# Substitutions at a nanobody–thioredoxin interface

The surface this nanobody covers on a Betaproteobacteria thioredoxin is a largely hydrophobic patch, formed by a helix, neighboring strands and the N-terminal loop, with charged residues and the C-terminal tail alongside. All structures and effects described here come from computation rather than experiment.

Target sequence: MAIGYKTMPPQPPDYGSGPAVLEFGVDWCSHCRGAQESIGQVLGGVAGLAHYRIEDGPGRPLGRAFKIKRWPTLVFLHDGREVERLVRPVGVEPIREALDKALHPPAADDKAAAAL

Starting nanobody: DVQLVESGGGSVQAGGSLRLSCAASGRTLSDFRMAWFRQAPGKEREFVVAILVPLGWTSYADSVKGRFTISVDNAKDTVYLQMNSLKPEDTAVYYCAAVELGWSDEGETDYWGLGTQVTVSS

The two are predicted to dock like this:
Amino acid sequence: MAIGYKTMPPQPPDYGSGPAVLEFGVDWCSHCRGAQESIGQVLGGVAGLAHYRIEDGPGRPLGRAFKIKRWPTLVFLHDGREVERLVRPVGVEPIREALDKALHPPAADDKAAAAL
Amino acid sequence: DVQLVESGGGSVQAGGSLRLSCAASGRTLSDFRMAWFRQAPGKEREFVVAILVPLGWTSYADSVKGRFTISVDNAKDTVYLQMNSLKPEDTAVYYCAAVELGWSDEGETDYWGLGTQVTVSS
């Protein structure tokens, strides 16, 4: 069964607000397939979480922009700012910890840290 | 290396509009999260709006929601800030900023313009 990586996520205006997860990979990647249970267990537990599976590969602009090197890579965002990333996560615990950062971003809030 | 140059500032009466531009050179905007910040005299610099360029995702400060709109022209490597219904409280120097995507906290690189003045008189 295909995981469902797509070349581009939807682009509604409100997606830059609050927590989001970009999962980069390809359907045939064994590490991607092996991670799906843990990803689904953690991310599926948050109703309405913006979770997009983005197909990566040679010449894919999003993977290039986010400097993706291995699959799967999960990029955790809050208000469009990357707060954490996981490369080939194993088990639920690292995914939970990263998700908590997207839900409750570190002290670098919109006023101070977005100065970055 | 990217260089950012803001323009479009000026003086307007309350209720008026201005459009700011931020021209980037040296790199394409699609590598960045672009933002506008502002600083009024005697105040700390504050966030106004950002756009995650390759996705088009935007985030606005509450004080400007519904009045300000960010947009990008990728062909010109230029970010715009349309400011409508301006208030005296919007008076500030406006700065364009860029943060490279995929950057870790340990080695973050950000880029800033020199700013453009916006003055809103009552």

Numbering runs sequentially along each chain, not by an antibody scheme. Each step makes substitutions in the nanobody and is compared with the template, the best design up to that point.

## Glu106→Thr

Glu106, in CDR3, has no lasting contact with the target. What happens when it becomes threonine?

The substitution is computed to be unfavorable. Thr106 makes no lasting contact either, but the pose shifts: the binder's Leu52 trades target Phe66 for Tyr15 and Leu62, and its Arg33 leaves target Arg81. Local contacts do not explain the shift.

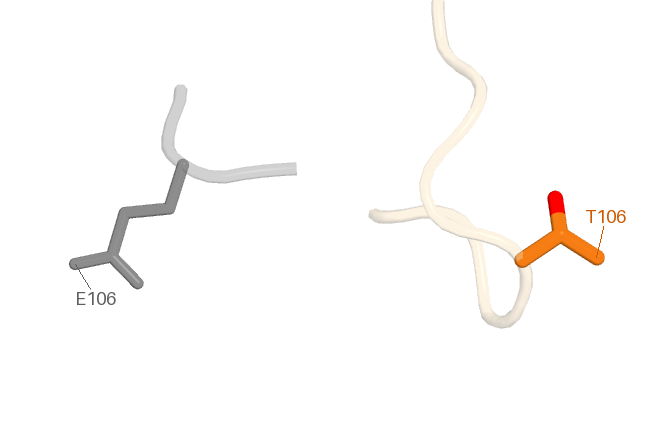
Glu106→Thr, with no target residue near enough to draw; close-ups show old side chains gray, new ones orange and target residues blue. In every panel, a dashed line is a polar contact in that particular model; the text counts only contacts that most of the models share.

## Trp57→Leu + Ser59→Tyr + Gly102→Asn + Glu108→Met

In CDR2, Trp57 lies against target Tyr15, Gly16, Ala20, Leu22, Tyr52 and Leu77, and Ser59 meets target Asp79. In CDR3, Gly102 grazes the surface around target Lys67, while Glu108 is free. How does this set fare?

It is computed to be strongly unfavorable, with no reliable binding pose. Leucine probably cannot fill the space of tryptophan's double ring, though any of the substitutions could contribute.

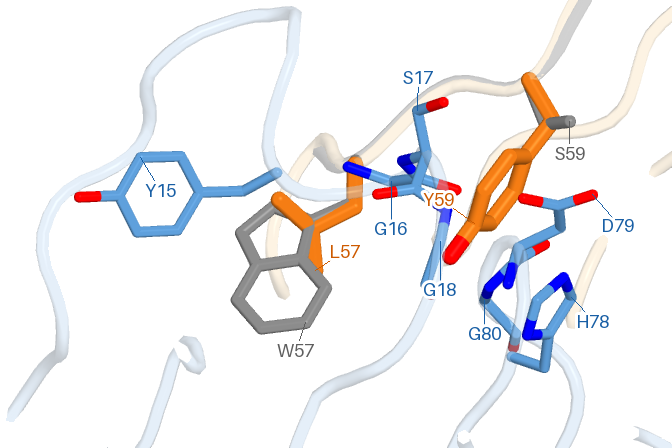
Trp57→Leu and Ser59→Tyr near target Tyr15, Gly16 and Asp79.

## Trp57→Phe + Gly102→Val

Trp57 occupies its hydrophobic pocket, and Gly102 skims the target. What do a smaller aromatic and a branched side chain do here?

The pair is computed to be highly unfavorable, and the pose becomes uncertain. Phenylalanine may underfill the pocket, or valine may strain CDR3; the effects cannot be separated.

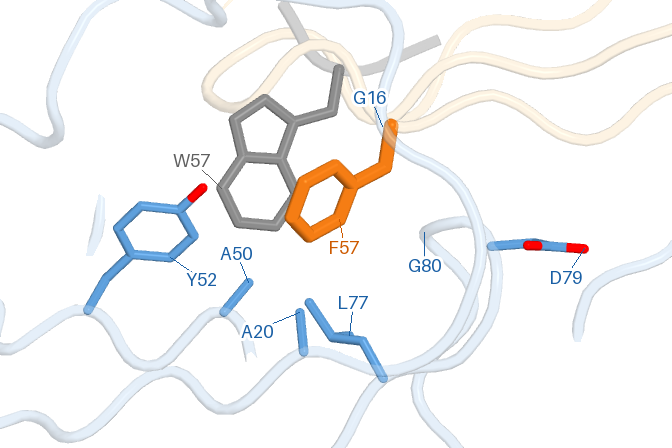
Trp57→Phe among target Ala20, Tyr52 and Leu77.

## Asp31→Leu + Leu55→Arg + Trp57→Arg + Gly102→Lys

Asp31 in CDR1 has no steady partner. Leu55 in CDR2 contacts target Pro9, Leu62 and Phe66, with a backbone hydrogen bond to Gln11. Trp57 and Gly102 sit as before. What follows from adding positive charge?

The result is computed to be very unfavorable, leaving no dependable pose. Burying arginines among nonpolar residues is a likely cost, although none is tested alone.

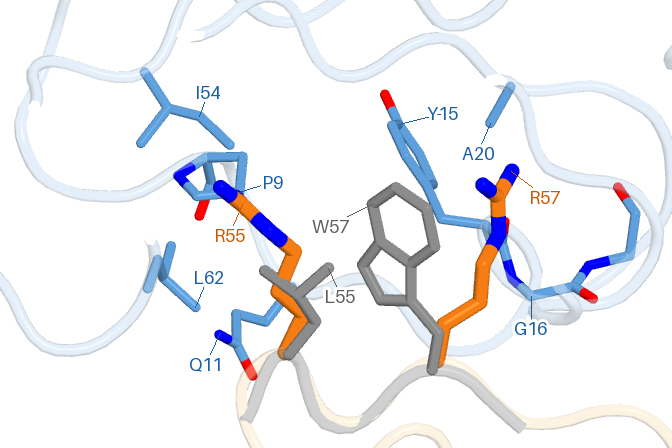
Leu55→Arg and Trp57→Arg near target Pro9, Tyr15 and Leu62.

## Ser30→Ile + Leu101→Ile

Ser30 in CDR1 brushes target Ala65. Leu101 in CDR3 rests on target Ala65 and Phe66, and its backbone hydrogen-bonds to Lys67. How are two isoleucines received?

Together they are computed to be strongly unfavorable, and no clear pose emerges. Branching next to the backbone might disturb the fit at 101, but Ile30 could also be responsible.

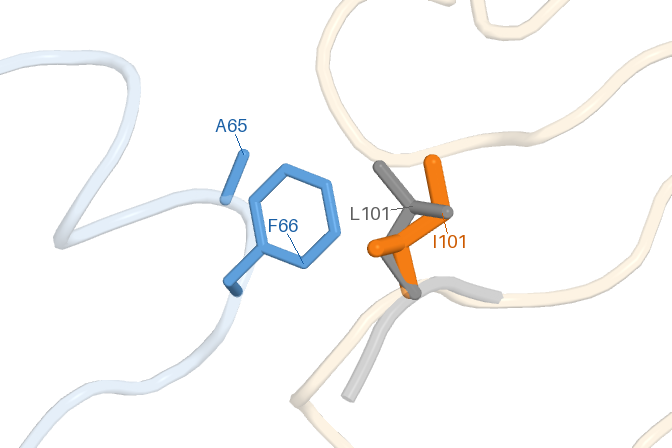
Leu101→Ile beside target Ala65 and Phe66.

## Leu52→Phe + Pro54→Lys + Leu55→Ile + Ser59→Gly

These CDR2 residues meet the target as follows: Leu52 at Phe66, Pro54 at Leu62, Leu55 at Pro9, Leu62 and Phe66, and Ser59 at Asp79. What does remodeling the loop bring?

A large unfavorable effect is computed, with no trustworthy pose. Reshaping the hydrophobic side chains while loosening the backbone plausibly spoils the loop's fit.

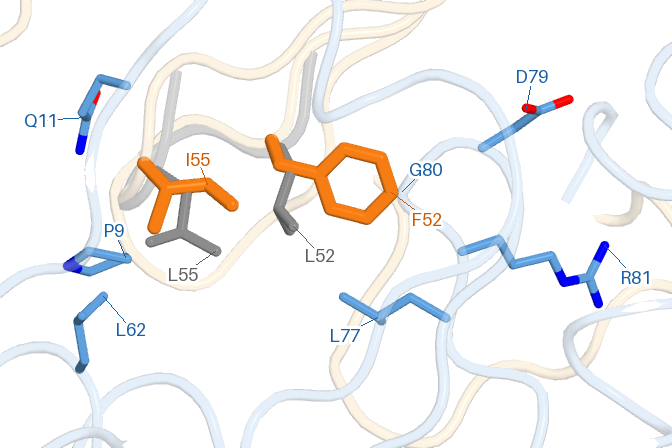
Leu52→Phe and Leu55→Ile near target Pro9, Leu62 and Leu77.

## Leu52→Tyr

Leu52 leans on target Phe66. How does an aromatic neighbor compare?

Tyrosine is computed to be highly unfavorable, and the binder has no settled pose. This single substitution suggests that the space suits a compact aliphatic side chain better than a bulky ring with a polar tip.

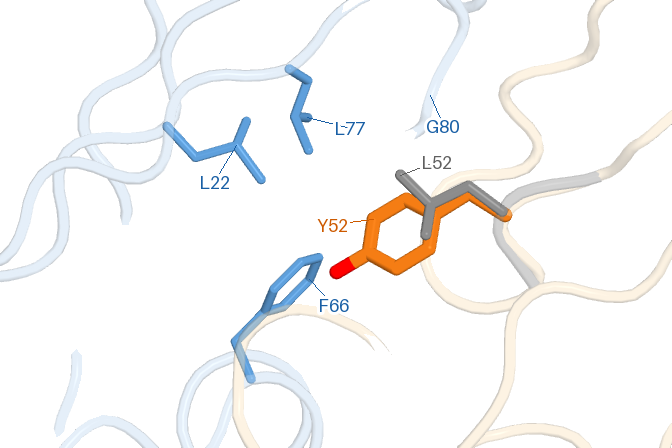
Leu52→Tyr beside target Leu22, Phe66 and Leu77.

## Arg33→Ile + Gly56→Arg + Leu101→Pro + Asp110→Ser

Arg33 in CDR1 hydrogen-bonds to the backbone of target Asp79 and Gly80. Gly56 in CDR2 grazes target Gln11, Leu101 holds the Ala65–Lys67 stretch, and the binder's Asp110 touches target Leu116. What is the combined effect?

It is computed to be very unfavorable, without a credible pose. Isoleucine cannot make arginine's side-chain hydrogen bonds, and proline lacks a backbone NH; either could matter.

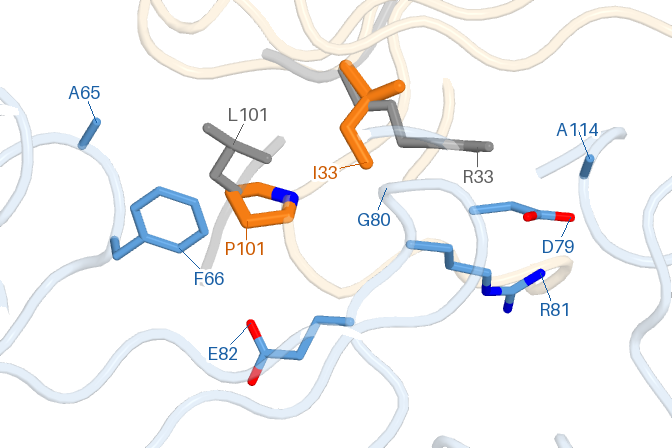
Arg33→Ile and Leu101→Pro near target Phe66, Asp79 and Gly80.

## Gly102→Trp + Glu108→Lys

Gly102 lightly touches target Ala65, Phe66, Lys67, Glu82 and Arg85, while Glu108 has no steady partner. What do added bulk and a reversed charge do?

The combination is computed to be strongly unfavorable. Trp102 reaches target Lys67 and Lys108 stays free, but the pose moves: binder Leu52 loses target Phe66, and Arg33 loses its hydrogen bond to target Gly80. The large ring may push the binder out of place.

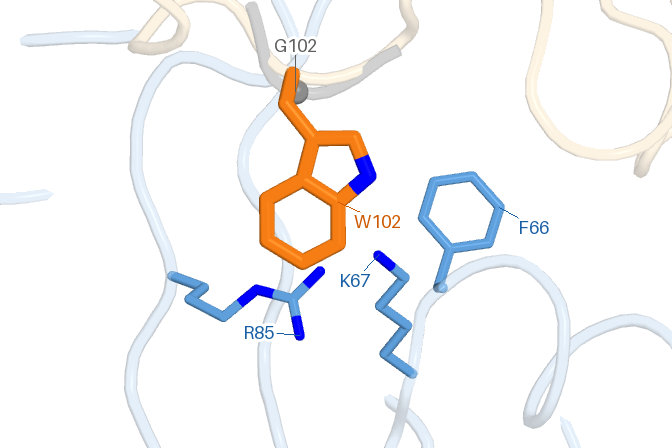
Gly102→Trp beside target Phe66, Lys67 and Arg85.

## Trp57→Phe + Val99→Ala + Gly107→Asp + Thr109→Ile

Trp57 fills its pocket and Val99 in CDR3 touches target Leu116; Gly107 and Thr109 make no lasting contact. How does phenylalanine fare in this company?

These substitutions are computed to be highly unfavorable, and no convincing pose remains. Every replacement of Trp57 has gone this way, which points to that residue, although it is never changed alone.

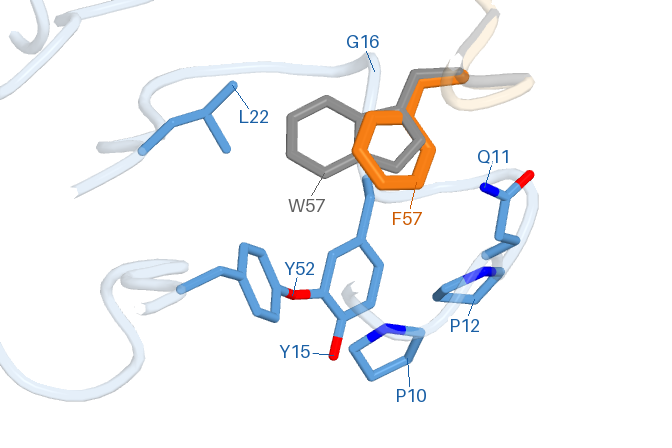
Trp57→Phe near target Tyr15, Leu22 and Tyr52.

## Leu55→Val

Leu55 reaches target Pro9, Leu62 and Phe66. What difference does one carbon fewer make?

The effect is computed to be large and unfavorable, with the pose left undefined. Valine is still hydrophobic, so leucine's reach and shape probably matter, consistent with the sets containing isoleucine or arginine here.

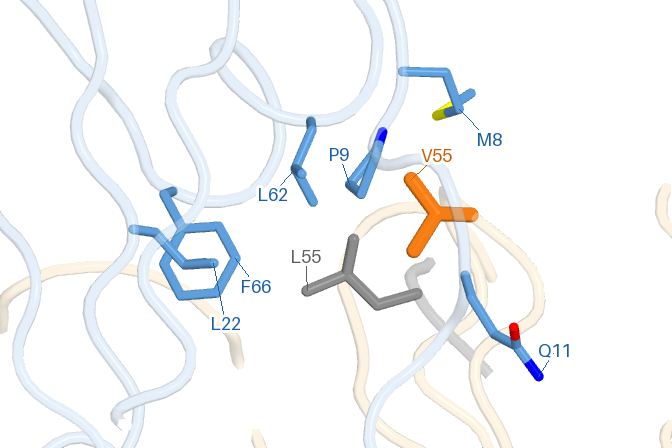
Leu55→Val among target Pro9, Leu62 and Phe66.

## Trp103→Lys

Trp103, in CDR3, has no steady contact with the target. What happens when it becomes lysine?

This substitution is computed to be favorable, and Lys103 enters the template. It makes no steady contact either, so contacts do not explain the gain. A polar side chain may simply suit a position the target leaves uncovered.

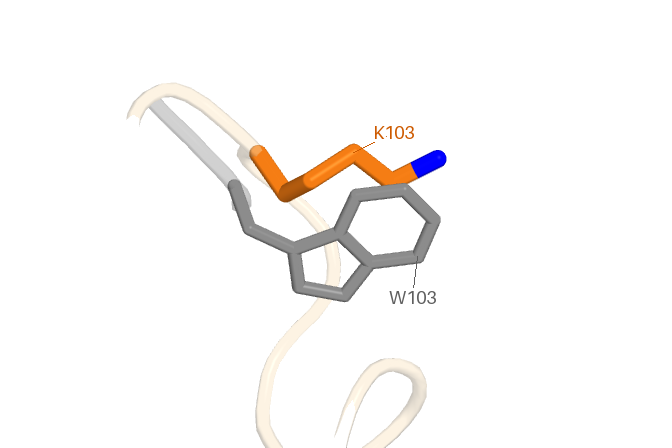
Trp103→Lys, with no target residue close enough to draw.

## Leu52→Lys + Leu101→Phe

Leu52 now contacts target Phe66 and Gly80, while Leu101 lies on target Ala65 and Phe66. What comes of exchanging both leucines?

The exchange is computed to be very unfavorable, with no reliable pose. A charge at 52 or a ring at 101 may fit poorly around target Phe66.

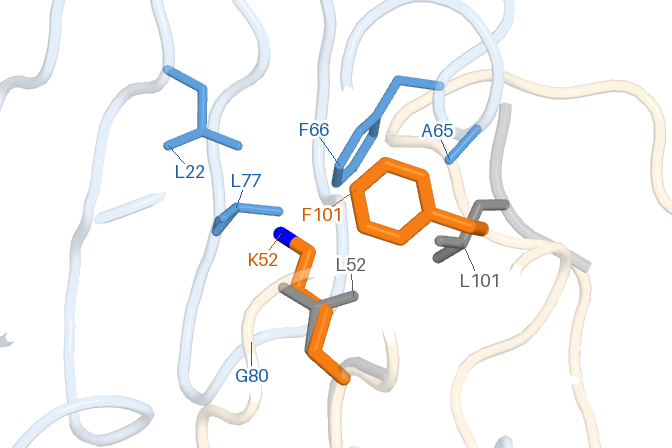
Leu52→Lys and Leu101→Phe near target Ala65, Phe66 and Gly80.

## Ser30→Thr

Ser30 only brushes target Ala65. What does an extra methyl group do?

It is computed to be roughly neutral, and the template keeps serine. Threonine makes the same glancing contact, so this edge position seems to tolerate a small change.

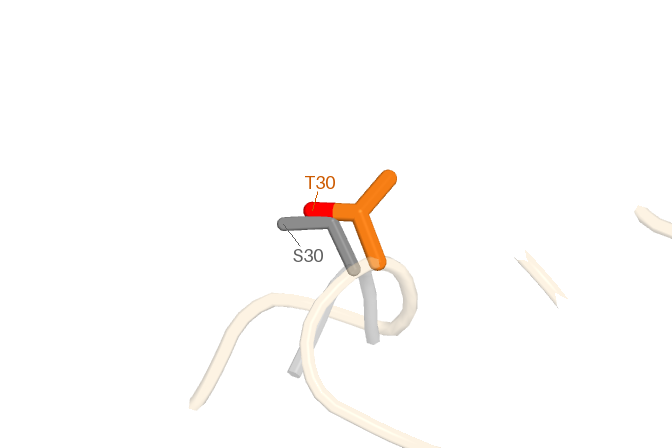
Ser30→Thr, with no target residue near enough to appear.

## Thr58→Gln + Glu106→Thr

Thr58 in CDR2 rests against target Tyr15, and Glu106 has no steady partner. How does this pair compare with the template?

The pair is computed to be favorable, and both are carried forward. Gln58 forms a backbone-to-backbone hydrogen bond with target Tyr15. Thr106 stays free, but binder Thr109 gains hydrogen bonds to target Asp110. These bonds may explain the gain, though neither substitution can take sole credit. Thr106 was unfavorable alone on the starting design, so context seems to matter.

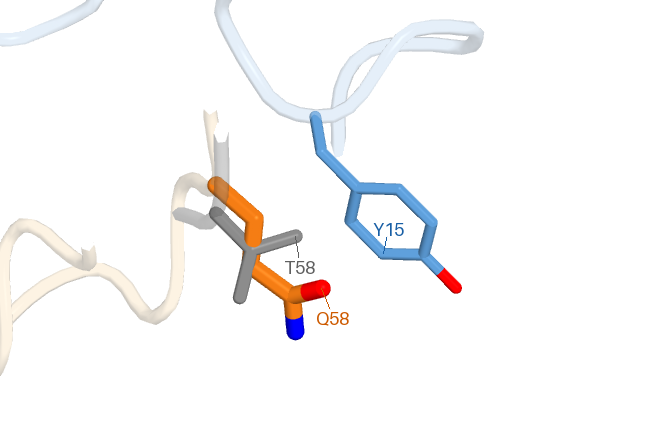
Thr58→Gln beside target Tyr15.

## Glu108→Arg

Glu108 now grazes target Asp109 and Asp110. What does reversing its charge do?

The reversal is computed to be strongly unfavorable. The pose shifts, Arg108 lands near target Arg81, and binder Thr109 loses its hydrogen bonds to target Asp110. In this arrangement, repulsion and the lost bonds probably outweigh new contacts with the target's tail.

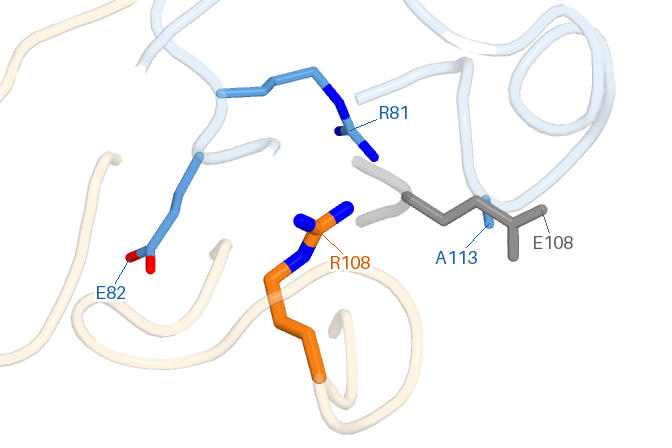
Glu108→Arg near target Arg81, Glu82 and Ala113.

## Leu101→Asp + Gly102→Tyr

Leu101 covers target Ala65 and Phe66, and Gly102 skims target Phe66, Lys67, Glu82 and Arg85. How do an acid and an aromatic fare here?

Both together are computed to be highly unfavorable, giving no clear pose. Aspartate would put charge against a nonpolar surface, and tyrosine may crowd the glycine's site.

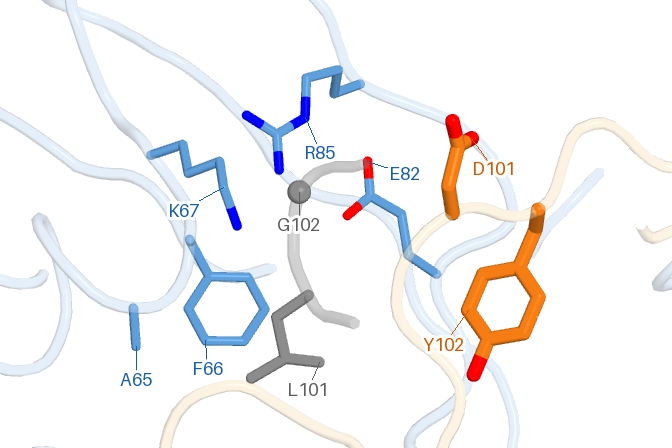
Leu101→Asp and Gly102→Tyr near target Phe66, Lys67 and Arg85.

## Gln58→Tyr + Ser104→Ala + Glu108→Arg + Thr109→Pro

Gln58 bonds to the backbone of target Tyr15. In CDR3, Ser104 is free, Glu108 grazes target Asp109 and Asp110, and Thr109 hydrogen-bonds to target Asp110. What does this set do?

It is computed to be favorable, and all four substitutions are kept. Tyr58 retains the backbone bond and adds side-chain contact with target Tyr15. Ala104 brushes target Glu82, Arg108 forms a salt bridge with target Asp109, and Pro109 has no steady contact. Binder Asp105 gains hydrogen bonds with target Arg81 and Glu82, while Arg33 lets go of target Asp79 and Gly80, and Leu101 of Phe66.

Arg108 was unfavorable alone, so the accompanying substitutions may reshape CDR3 and steer it toward an acidic partner. Their individual shares are unknown.

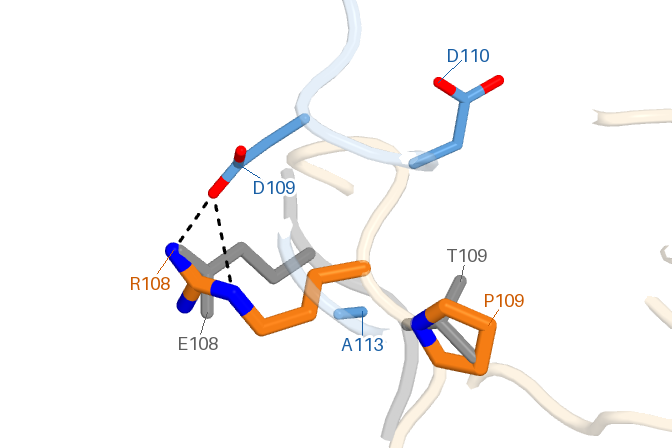
Glu108→Arg and Thr109→Pro near target Asp109, Asp110 and Ala113.

## What this target wants from a binder

The best design carries Thr58→Tyr + Trp103→Lys + Ser104→Ala + Glu106→Thr + Glu108→Arg + Thr109→Pro. It is computed to be far more favorable than the start, with a confidently predicted interface.

Final nanobody: DVQLVESGGGSVQAGGSLRLSCAASGRTLSDFRMAWFRQAPGKEREFVVAILVPLGWYSYADSVKGRFTISVDNAKDTVYLQMNSLKPEDTAVYYCAAVELGKADTGRPDYWGLGTQVTVSS

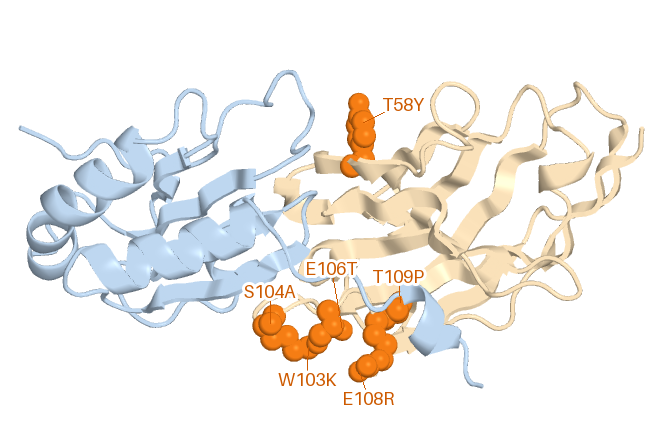
The whole final complex, with the target pale blue, the binder pale orange and side chains that differ from the start as orange spheres.

The predictions favor a closely fitted hydrophobic CDR2: Leu52 on target Phe66, Leu55 against Pro9, Leu62 and Phe66, and Trp57 in the pocket lined by Tyr15, Leu22, Tyr52 and Leu77. Single substitutions support the two leucines; the case for Trp57, and for Leu101 and Gly102 in CDR3, rests on combined changes.

Around this core, the favored design has Tyr58 against target Tyr15, a lysine at the uncovered position 103, and polar links from Glu100 to target Lys67, Asp105 to target Arg81 and Glu82, and Arg108 to target Asp109.

The predictions argue against resizing or charging the core side chains, adding bulk at 102, or letting a positive charge settle beside target Arg81. They leave more room at the rim, where a substitution's effect can depend on the changes that accompany it.